# Nanobody recognition of an FHA domain-containing protein

This site poses a mixed chemical problem. A binder must cover tyrosine rings and small hydrophobic side chains, satisfy exposed backbone groups, and accommodate nearby lysines and glutamates. The target is an FHA domain-containing protein from the TACK group of archaea, and the binder is a 126-residue nanobody. All structures and binding effects here are computed, not measured.

Target sequence: MVKVKCPYCNYEFDYDPHNPYCPNCGSVVPPPSQPQQQPQATPQQPTSQPRLAASRYVIYAVKQDGSRGKVAEVVEGGPEVVLGRYELYSYAWRDPDTISRVHVRFVVRNGKLYVRDDGSINGTYIDGQDIRGKGEVELPPGKEALLVNPKAPVIKLVAEPI

Starting nanobody: EVQLQASGGGLVQAGGSLRLSCAASGRTFGLNMMAWFRQAPGKEREFVTAIFWRTGSTSYTDSVKGRFTISRDNAKNTVYLEMNSLKPEDTAVYYCATRFGGIGLSARDEENLNYWGQGTQVTVSS

The two are predicted to dock like this:
């Protein structure tokens, strides 16, 4: 029986290779005996030195009635976070099947949150600009990322530091 | 939107058992977990247990371990809470709750659950 730490939420649990899911946040956890680098270039080394502040962002899906649902937390030094149809469907204003299964990717670098369109069919839009093919784009606190359609959004995302 | 309906509460003597149900309906695509929280009169709502939809992975607050069991029926989009060896301190309104996504967000924190059922009263007499 091997204890592991979830790379997304830091929860410790007994790893079961037949059920490689974190019981705290539900994320897929890689096997402990075969270190996996995340598919991104994000550094994954643990920090042994004290930090005065760790940069963390919560990603919200904004519903059409103005309320918000938390959909992810992204932490500097942690794994990149992918959001797509499975995570976002229930928050869609319209046409939820137009969200790609792998749509956007979030990472925190140097205290700032970045978003990348991860090859979506219909695009990701910040300030009306399609960010497909533009790599990582900063998403400042409160700035909207619109999925699928910049004028009639399907999904609206905002982020706030914690 | 998804709707959650909790049921199965009631009055039971200490040492007894109850089974709660939480049925999900409506917009259920992407449903990946269900949690039970409870709130006793005058107290804050607290985490009881959770199950993750795709895997059946479960967690429990310490005070219910060995007495409560959470399970699911995927065909009915329904989660069950079997409560055994009930104690008066288990008296509370029991709520089921869920969220979509939630990567990196603890399911034990009620602020991370975006959809809530009405609740069902459990009363355990001494």
């Amino acid at each position: 029986m091997v204890k592991v730490k979830c790379p997304y939420c830091n929860y410790e649990f007994d790893y079961d290779p037949h059920n490689p899911y974190c019981p705290n946040c539900g994320s897929v956890v890689p096997p402990p005996s075969q270190p996996q680098q995340q598919p991104q270039a994000t550094p994954q080394q643990p920090t042994s030195q004290p930090r005065l502040a760790a940069s963390r962002y919560v990603i919200y899906a904004v519903k059409q009635d103005g309320s918000r649902g938390k959909v992810a937390e992204v932490v500097e030094g942690g794994p990149e976070v992918v959001l797509g149809r499975y995570e976002l469907y229930s928050y869609a204003w319209r046409d939820p099947d137009t969200i790609s299964r792998v749509h956007v990717r979030f990472v925190v670098r140097n205290g700032k949150l970045y978003v990348r369109d991860d090859g979506s069919i219909n695009g990701t839009y910040i300030d009306g600009q399609d960010i497909r093919g533009k790599g990582e784009v900063e998403l400042p606190p409160g700035k909207e990322a619109l999925l699928v359609n910049p004028k009639a959004p399907v999904i609206k995302l905002v982020a706030e530091p914690i | 939107e998804v709707q959650l309906q909790a049921s199965g509460g009631g009055l039971v003597q200490a040492g007894g058992s109850l089974r709660l149900s939480c049925a999900a309906s409506g917009r259920t695509f992407g449903l990946n977990m269900m949690a039970w929280f409870r709130q006793a009169p005058g107290k804050e709502r607290e985490f009881v247990t959770a199950i993750f939809w795709r895997t059946g992975s479960t967690s429990y607050t310490d005070s219910v371990k060995g007495r409560f069991t959470i399970s699911r029926d995927n065909a009915k989009n329904t989660v069950y809470l079997e409560m055994n060896s009930l104690k008066p301190e288990d008296t509370a309104v029991y709520y089921c709750a869920t969220r979509f996504g939630g990567i990196g967000l603890s399911a034990r924190d009620e602020e991370n659950l975006n959809y809530w059922g009405q609740g069902t009263q459990v009363t355990v007499s001494s």

Numbering is sequential along each chain and follows no antibody scheme. Initially, the binder's CDR1 loop faces the target helix around Tyr86, and CDR2 meets the target loop spanning Tyr21 to Gly26. CDR3 touches both and pairs with the target strand from Lys70 to Glu73. Each round edits the reference, meaning the best design so far, and is compared with it.

## CDR3 beside the target strand and helix

Round 1 applies p.Glu111Ser, after which the binder is predicted to gain affinity over the starting design. In CDR3, Glu111 only grazes target Lys70, whereas Ser111 hydrogen-bonds to it. A short hydroxyl side chain may suit this spacing better than a long carboxylate, despite the latter's complementary charge. Among other adjustments, binder Ile103 gains packing against target Glu87. The edit is carried forward.

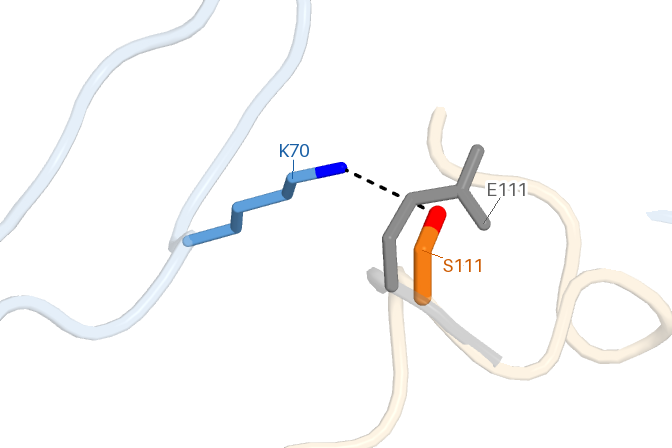
The p.Glu111Ser edit beside target Lys70, with the old side chain gray, the new one orange and target residues blue. These views use one predicted model apiece and draw its polar contacts as dashes; the description keeps to bonds found in a majority of the models.

Round 2 puts p.Gly101Pro + p.Glu110Ala into the binder, and predicted affinity rises. Pro101 rests against target Tyr86, where glycine only brushed target Val71 and Glu87. Binder position 110 has no lasting contact before or after. In CDR1, Asn32 gains a hydrogen bond to target Tyr86, and the Phe29 backbone bonds to target Ser90. Proline plausibly supplies nonpolar surface and stiffens CDR3, although this round cannot separate the edits. Both are kept.

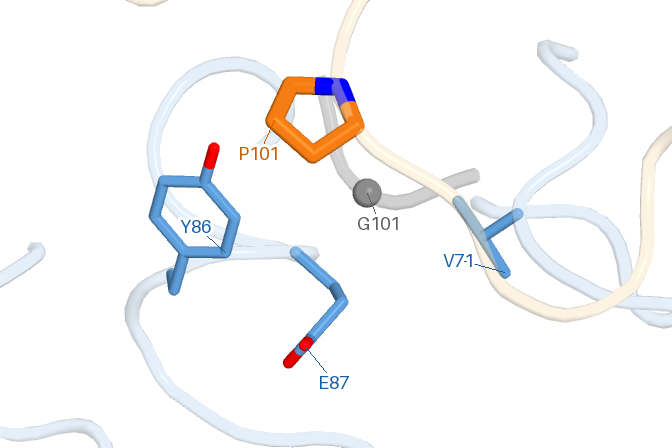
The p.Gly101Pro edit with target Val71, Tyr86 and Glu87.

In round 3, the p.Pro101Asn variant is severely impaired in modelled binding. Binder Asn101 still lies against target Tyr86, so contacts alone do not explain the loss. The backbone restraint of the proline ring may matter more than simply reaching the tyrosine. Pro101 stays.

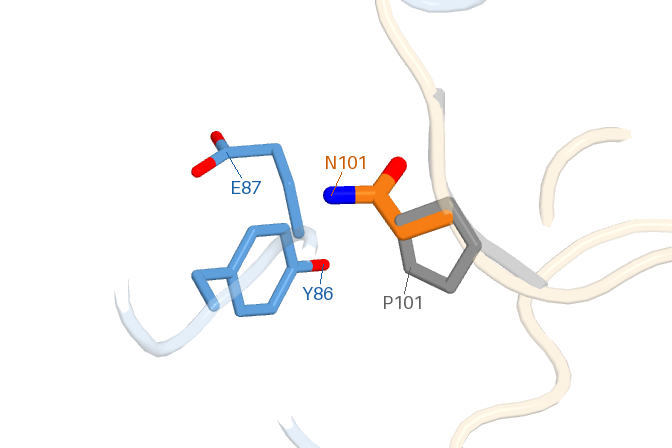
The p.Pro101Asn edit near target Tyr86 and Glu87.

## CDR2 and CDR3 around the target's cysteine-bearing loop

In round 4, variant p.Ser57Trp + p.Ile103His + p.Arg108Asp behaves in the model as a badly compromised binder. Binder Trp57 adds contact with target Phe13, and His103 keeps the isoleucine's contacts while hydrogen-bonding to target Glu87. Binder Asp108, however, gives up the arginine's packing and hydrogen bonds with target Tyr11 and Asn24. That loss, or the cost of placing polar histidine against target Tyr8 and Val81, may outweigh the additions. The reference stands.

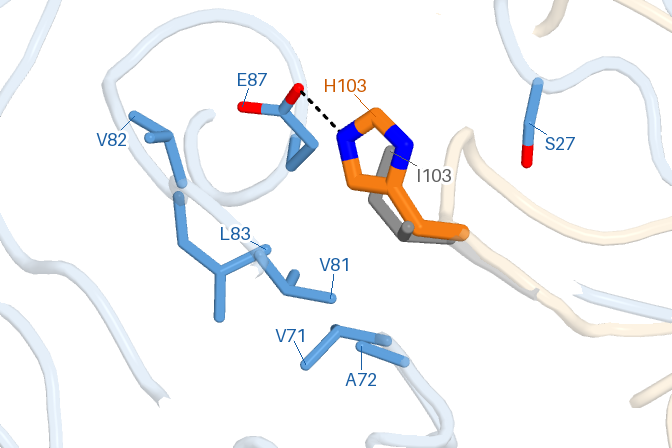
The p.Ile103His edit among target residues including Val71, Val81 and Glu87.

Round 5 tests p.Phe52Val + p.Ser111Trp + p.Tyr115Asp, which is expected to come out far behind the reference. The model finds no reliable arrangement of the complex, so only the old contacts offer clues. Valine probably cannot cover target Pro23 through Gly26 as binder Phe52 does. Tryptophan removes the hydroxyl that bonds to target Lys70, and aspartate may fall short of target Lys63, the partner of binder Tyr115. None is kept.

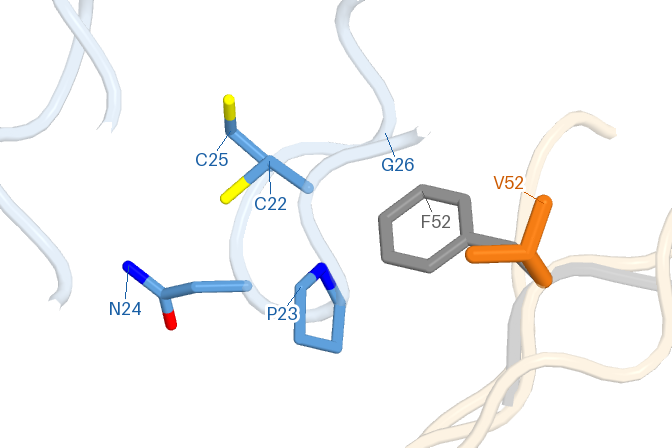
The p.Phe52Val edit, laid onto the reference pose, beside target Cys22 through Gly26.

When round 6 introduces p.Phe52Arg + p.Pro101Gly, predicted binding is greatly weakened. Binder Arg52 hydrogen-bonds to the backbone of target Pro23 and Asn24 but covers less of that loop than the flat phenyl ring. Binder Gly101 merely skims the helix, and the CDR1 hydrogen bonds gained in round 2 disappear. New polar contacts apparently fail to compensate, and either edit could be responsible. Both are dropped.

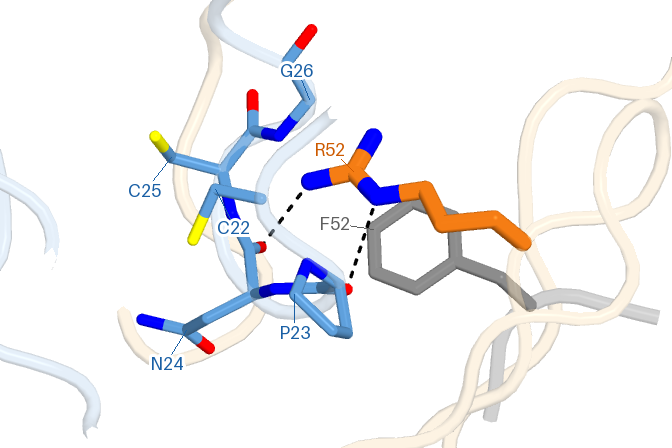
The p.Phe52Arg edit against target Cys22 through Gly26.

## The helix face and the flanks of CDR3

After p.Phe29Arg in round 7, the binder shows approximate parity with the reference in predicted affinity. In CDR1, Phe29 leans on target Tyr89 and bonds through its backbone to target Ser90, while Arg29 hardly reaches Ser90. Losing these contacts costs little, which suggests that this aromatic pairing is dispensable. The reference keeps Phe29.

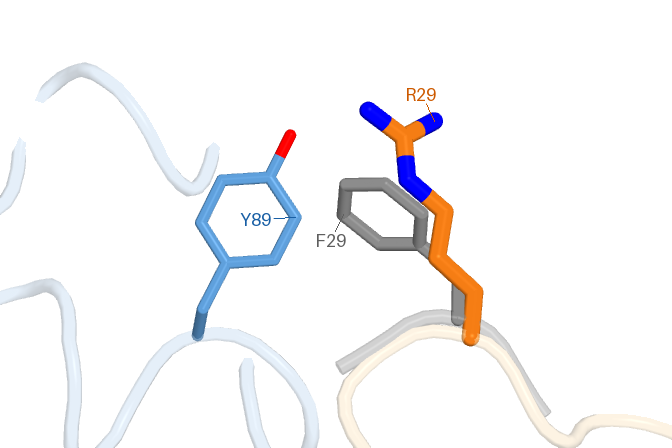
The p.Phe29Arg edit next to target Tyr89.

Round 8 puts p.Arg99Ile + p.Ala107Tyr + p.Ser111Asn into CDR3, and computed affinity falls sharply. The isoleucine side chain cannot replace the arginine's hydrogen bond to the target Cys25 backbone. Binder Tyr107 bonds to the target Pro23 backbone, but the alanine's main-chain pairing with target Asn24 is gone. Binder Asn111 holds target Lys70 only through its backbone. The nanobody also shifts on the target, perhaps because these polar anchors set its position. The edits are discarded.

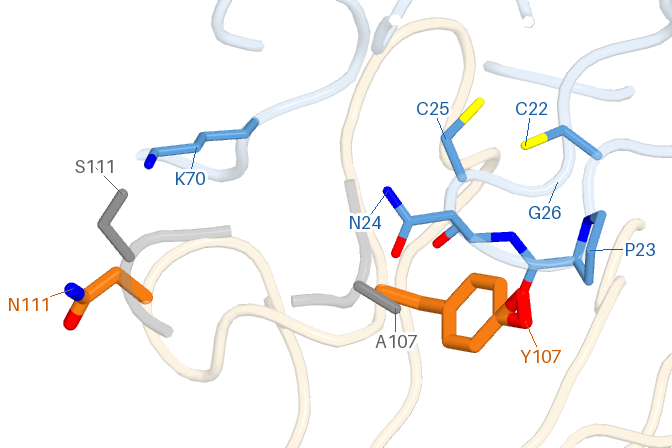
The p.Ala107Tyr + p.Ser111Asn edits with target Cys22 through Gly26 and Lys70.

In round 9, the p.Asn32Tyr + p.Phe100His + p.Gly104Arg variant is heavily impaired in predicted binding. No dependable complex emerges. In the reference, binder Asn32 bonds to target Tyr86, Phe100 lies on target Ser90 and Tyr91, and the Gly104 backbone bonds to target Ser27. Tyrosine and arginine could crowd their sites, while histidine offers the helix a more polar ring. The reference is unchanged.

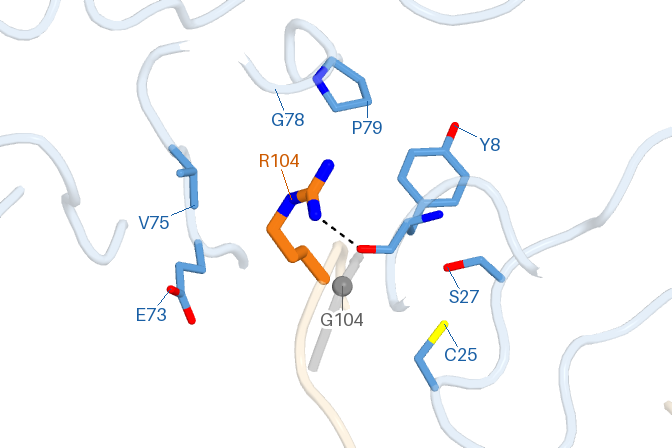
The p.Gly104Arg edit with target residues including Tyr8, Cys25, Ser27 and Glu73.

In round 10, variant p.Arg54Gly + p.Ser111Thr + p.Tyr115Gly is modelled as a much poorer binder. The glycines abolish packing on target Tyr86 from binder position 54 and the hydrogen bond to target Lys63 from position 115. Binder Thr111 retains a side-chain bond to target Lys70 but loses the backbone bond. Greater loop flexibility may compound these losses. No edit is retained.

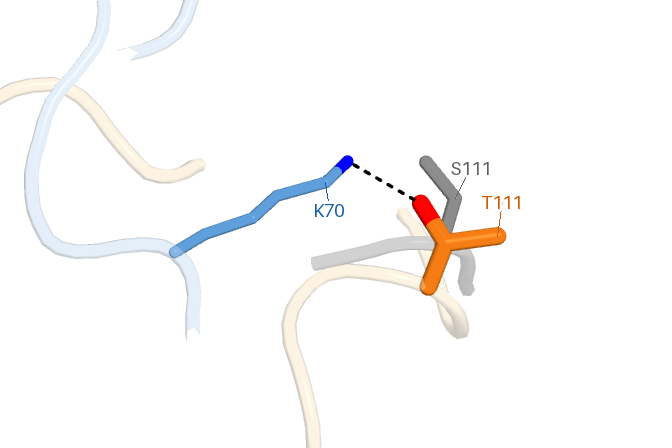
The p.Ser111Thr edit beside target Lys70.

## The CDR3 tip and its neighbours

Round 11 tests p.Asn32Ser + p.Gly104Ala + p.Ser106Arg, which is predicted to finish well behind the reference. Its placement on the target is uncertain. The replaced binder residues hydrogen-bond to target Tyr86, Ser27 and Asn24, respectively. Serine may be too short, arginine too bulky, or even alanine's methyl group unwelcome at the CDR3 tip. The variant is set aside.

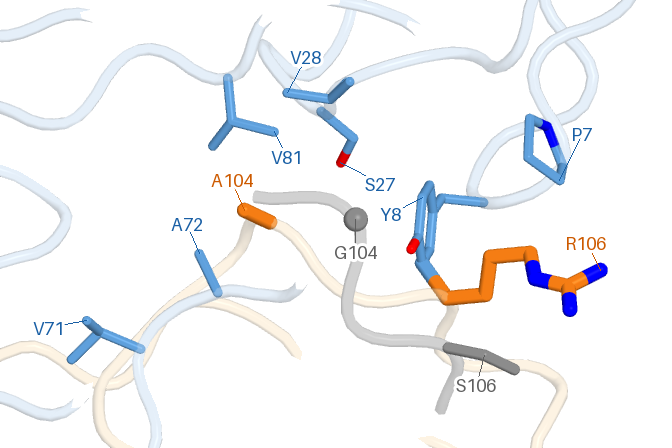
The p.Gly104Ala + p.Ser106Arg edits with target residues including Tyr8, Ser27, Val71 and Val81.

When round 12 introduces p.Phe52Tyr + p.Arg54Ile + p.Ile103Leu, modelled binding is much weaker. No trustworthy binding geometry results, although the tyrosine and leucine edits look conservative. In the reference, binder Ile103 nestles against target Tyr8, Val81 and Glu87 while its backbone pairs with target Val71 and Glu73. Leucine's different branching could disturb this fit, but the added hydroxyl at binder position 52 or the loss of Arg54 could equally matter. The reference holds.

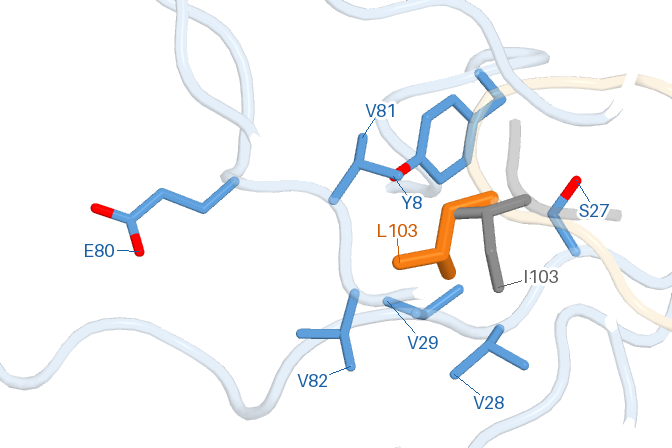
The p.Ile103Leu edit with target residues including Tyr8, Val28 and Val81.

After p.Gly102Gln + p.Leu105Asn in round 13, the binder is expected to show a large loss in affinity. Binder Leu105 lies along target Lys70 through Glu73, whereas Asn105 meets target Pro79 in a displaced complex. Binder position 102 makes only glancing contacts either way. Exchanging a hydrophobic side chain for an amide plausibly releases the strand, and glutamine's bulk may contribute. Neither edit is adopted.

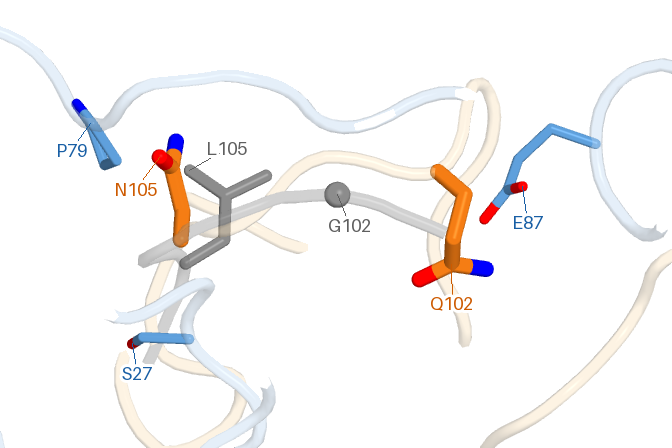
The p.Gly102Gln + p.Leu105Asn edits, with the old binder laid onto the new pose, near target Ser27, Pro79 and Glu87.

## The rim of the interface

Round 14 puts p.Arg54Tyr + p.Tyr115Arg into the binder, and predicted affinity drops steeply. The model cannot place this variant with confidence. Binder Arg115 would bring a positive charge toward target Lys63, where tyrosine provides a hydrogen bond, and a rigid ring at binder position 54 may fit poorly beside target Tyr86. Both explanations are tentative, and neither edit is kept.

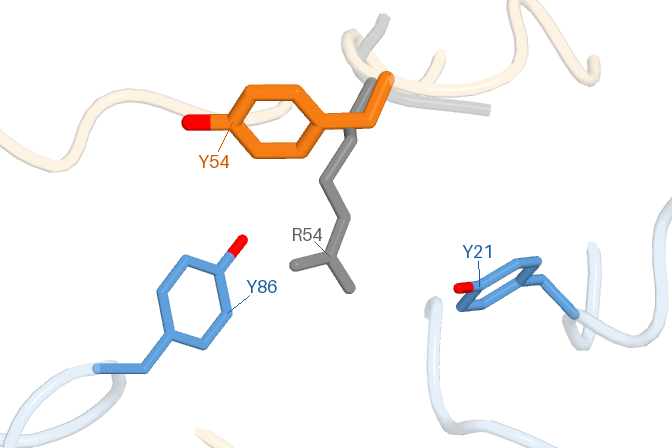
The p.Arg54Tyr edit, laid onto the reference pose, with target Tyr21 and Tyr86.

In round 15, the p.Leu31Ile + p.Trp53Leu + p.Asn114Ala variant is improved in predicted binding. Binder positions 31 and 53 make no persistent target contact in either form, and Ala114 gives up the asparagine's faint contacts with target Gly69, Lys70 and Tyr91. Elsewhere, binder Ser57 gains a hydrogen bond to target Asn19, while binder Asn32 loses its bond to target Tyr86. The contacts do not readily explain the gain, which may reflect subtle reshaping of the loops. All three edits enter the reference.

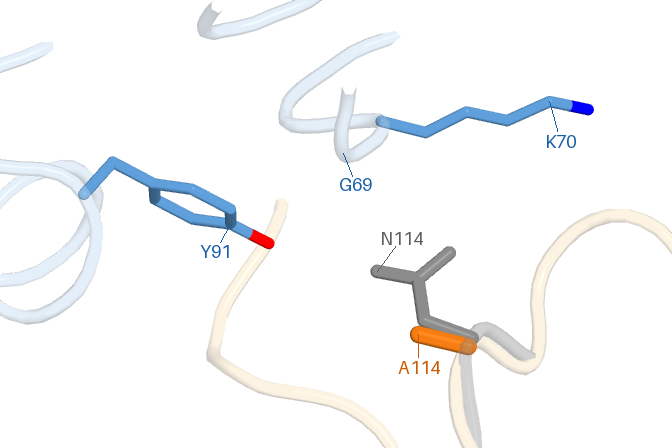
The p.Asn114Ala edit near target Gly69, Lys70 and Tyr91.

## Central CDR3 and the CDR2 turn

In round 16, variant p.Arg54Lys + p.Ile103Leu + p.Leu105Gly is computed to be a far weaker binder. It adopts no convincing bound position. Binder Arg54 now only brushes target Tyr86, so suspicion falls more on CDR3, where glycine strips away the side chain covering target Lys70 through Glu73. Leucine at binder position 103 again accompanies a loss, but again not in isolation. The edits are dropped.

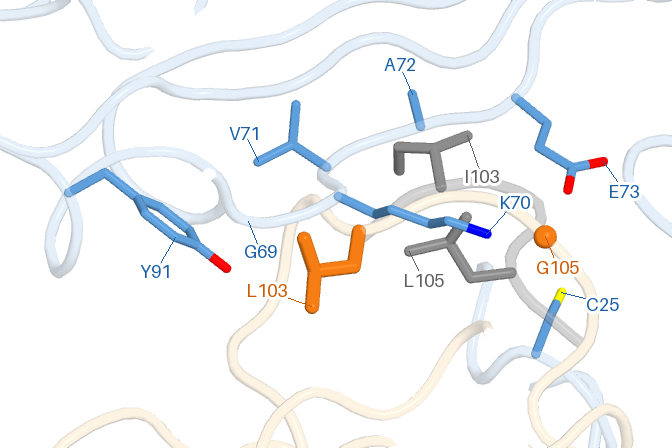
The p.Ile103Leu + p.Leu105Gly edits, laid onto the reference pose, with target Cys25, Gly69 through Glu73 and Tyr91.

Round 17 tests p.Pro101Gly alone, and it is predicted to trail the reference by a wide margin. Glycine loses the proline's packing on target Tyr86, and binder Thr55 and Ser57 lose their hydrogen bonds to target Asn19. New contacts, including backbone pairing between binder Gly102 and target Val71, do not make up the difference. Together with round 3, this isolates the value of proline, probably as both a packing surface and a brace for the loop. Pro101 remains.

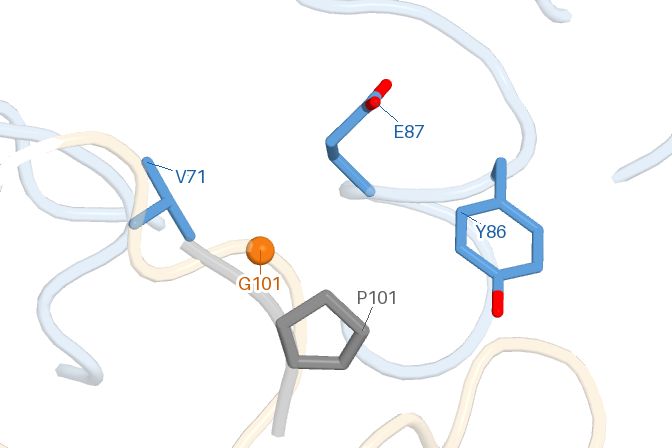
The p.Pro101Gly edit with target Val71, Tyr86 and Glu87.

When round 18 introduces p.Arg54Leu + p.Thr55Gln + p.Gly104Tyr, binding is predicted to weaken drastically. The model settles on no credible complex. Binder Gly104 sits near target Tyr8, Cys9, Cys25, Ser27 and Glu73, probably leaving little room for a phenol ring. Replacing binder Thr55 may also disturb its contacts with target Asn19 and Tyr21. The reference is retained.

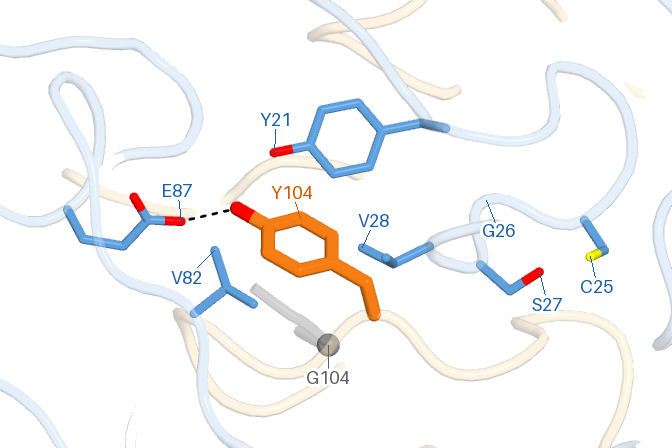
The p.Gly104Tyr edit with target residues including Tyr21, Cys25, Ser27 and Glu87.

## The whole interface

The best design is the round 15 variant, which carries p.Leu31Ile + p.Trp53Leu + p.Gly101Pro + p.Glu110Ala + p.Glu111Ser + p.Asn114Ala. It is predicted to bind far better than the starting nanobody, and its interface is modelled with confidence.

Final nanobody: EVQLQASGGGLVQAGGSLRLSCAASGRTFGINMMAWFRQAPGKEREFVTAIFLRTGSTSYTDSVKGRFTISRDNAKNTVYLEMNSLKPEDTAVYYCATRFPGIGLSARDASNLAYWGQGTQVTVSS

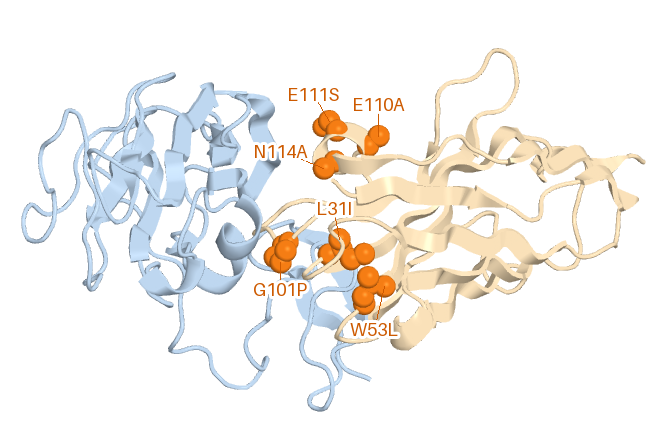
The final complex, with the target pale blue, the binder pale orange and side chains that differ from the start as orange spheres.

The predictions favor a binder whose CDR3 bridges the target's helix, strand and cysteine-bearing loop. Single edits support proline at binder position 101, against target Tyr86, and serine over glutamate at 111, bonding to target Lys70.

Other preferences rest on contacts and combined edits, so they are less certain. The predictions favor hydrophobic binder residues Ile103 and Leu105 along the strand, with Gly104 between them, and aromatic Phe52 and Phe100 against the loop and helix, respectively. Around this core, binder Arg99, Ser106, the Ala107 backbone and Arg108 supply hydrogen bonds to the patch formed by target Tyr11, Asn24 and Cys25, while binder Tyr115 reaches target Lys63.

There appears to be room for change at binder position 29 and at the weakly engaged positions 31, 53, 110 and 114. The predictions argue against replacing Pro101 and, more tentatively, against enlarging Gly104, making the hydrophobic core polar, or trading established packing for new hydrogen bonds.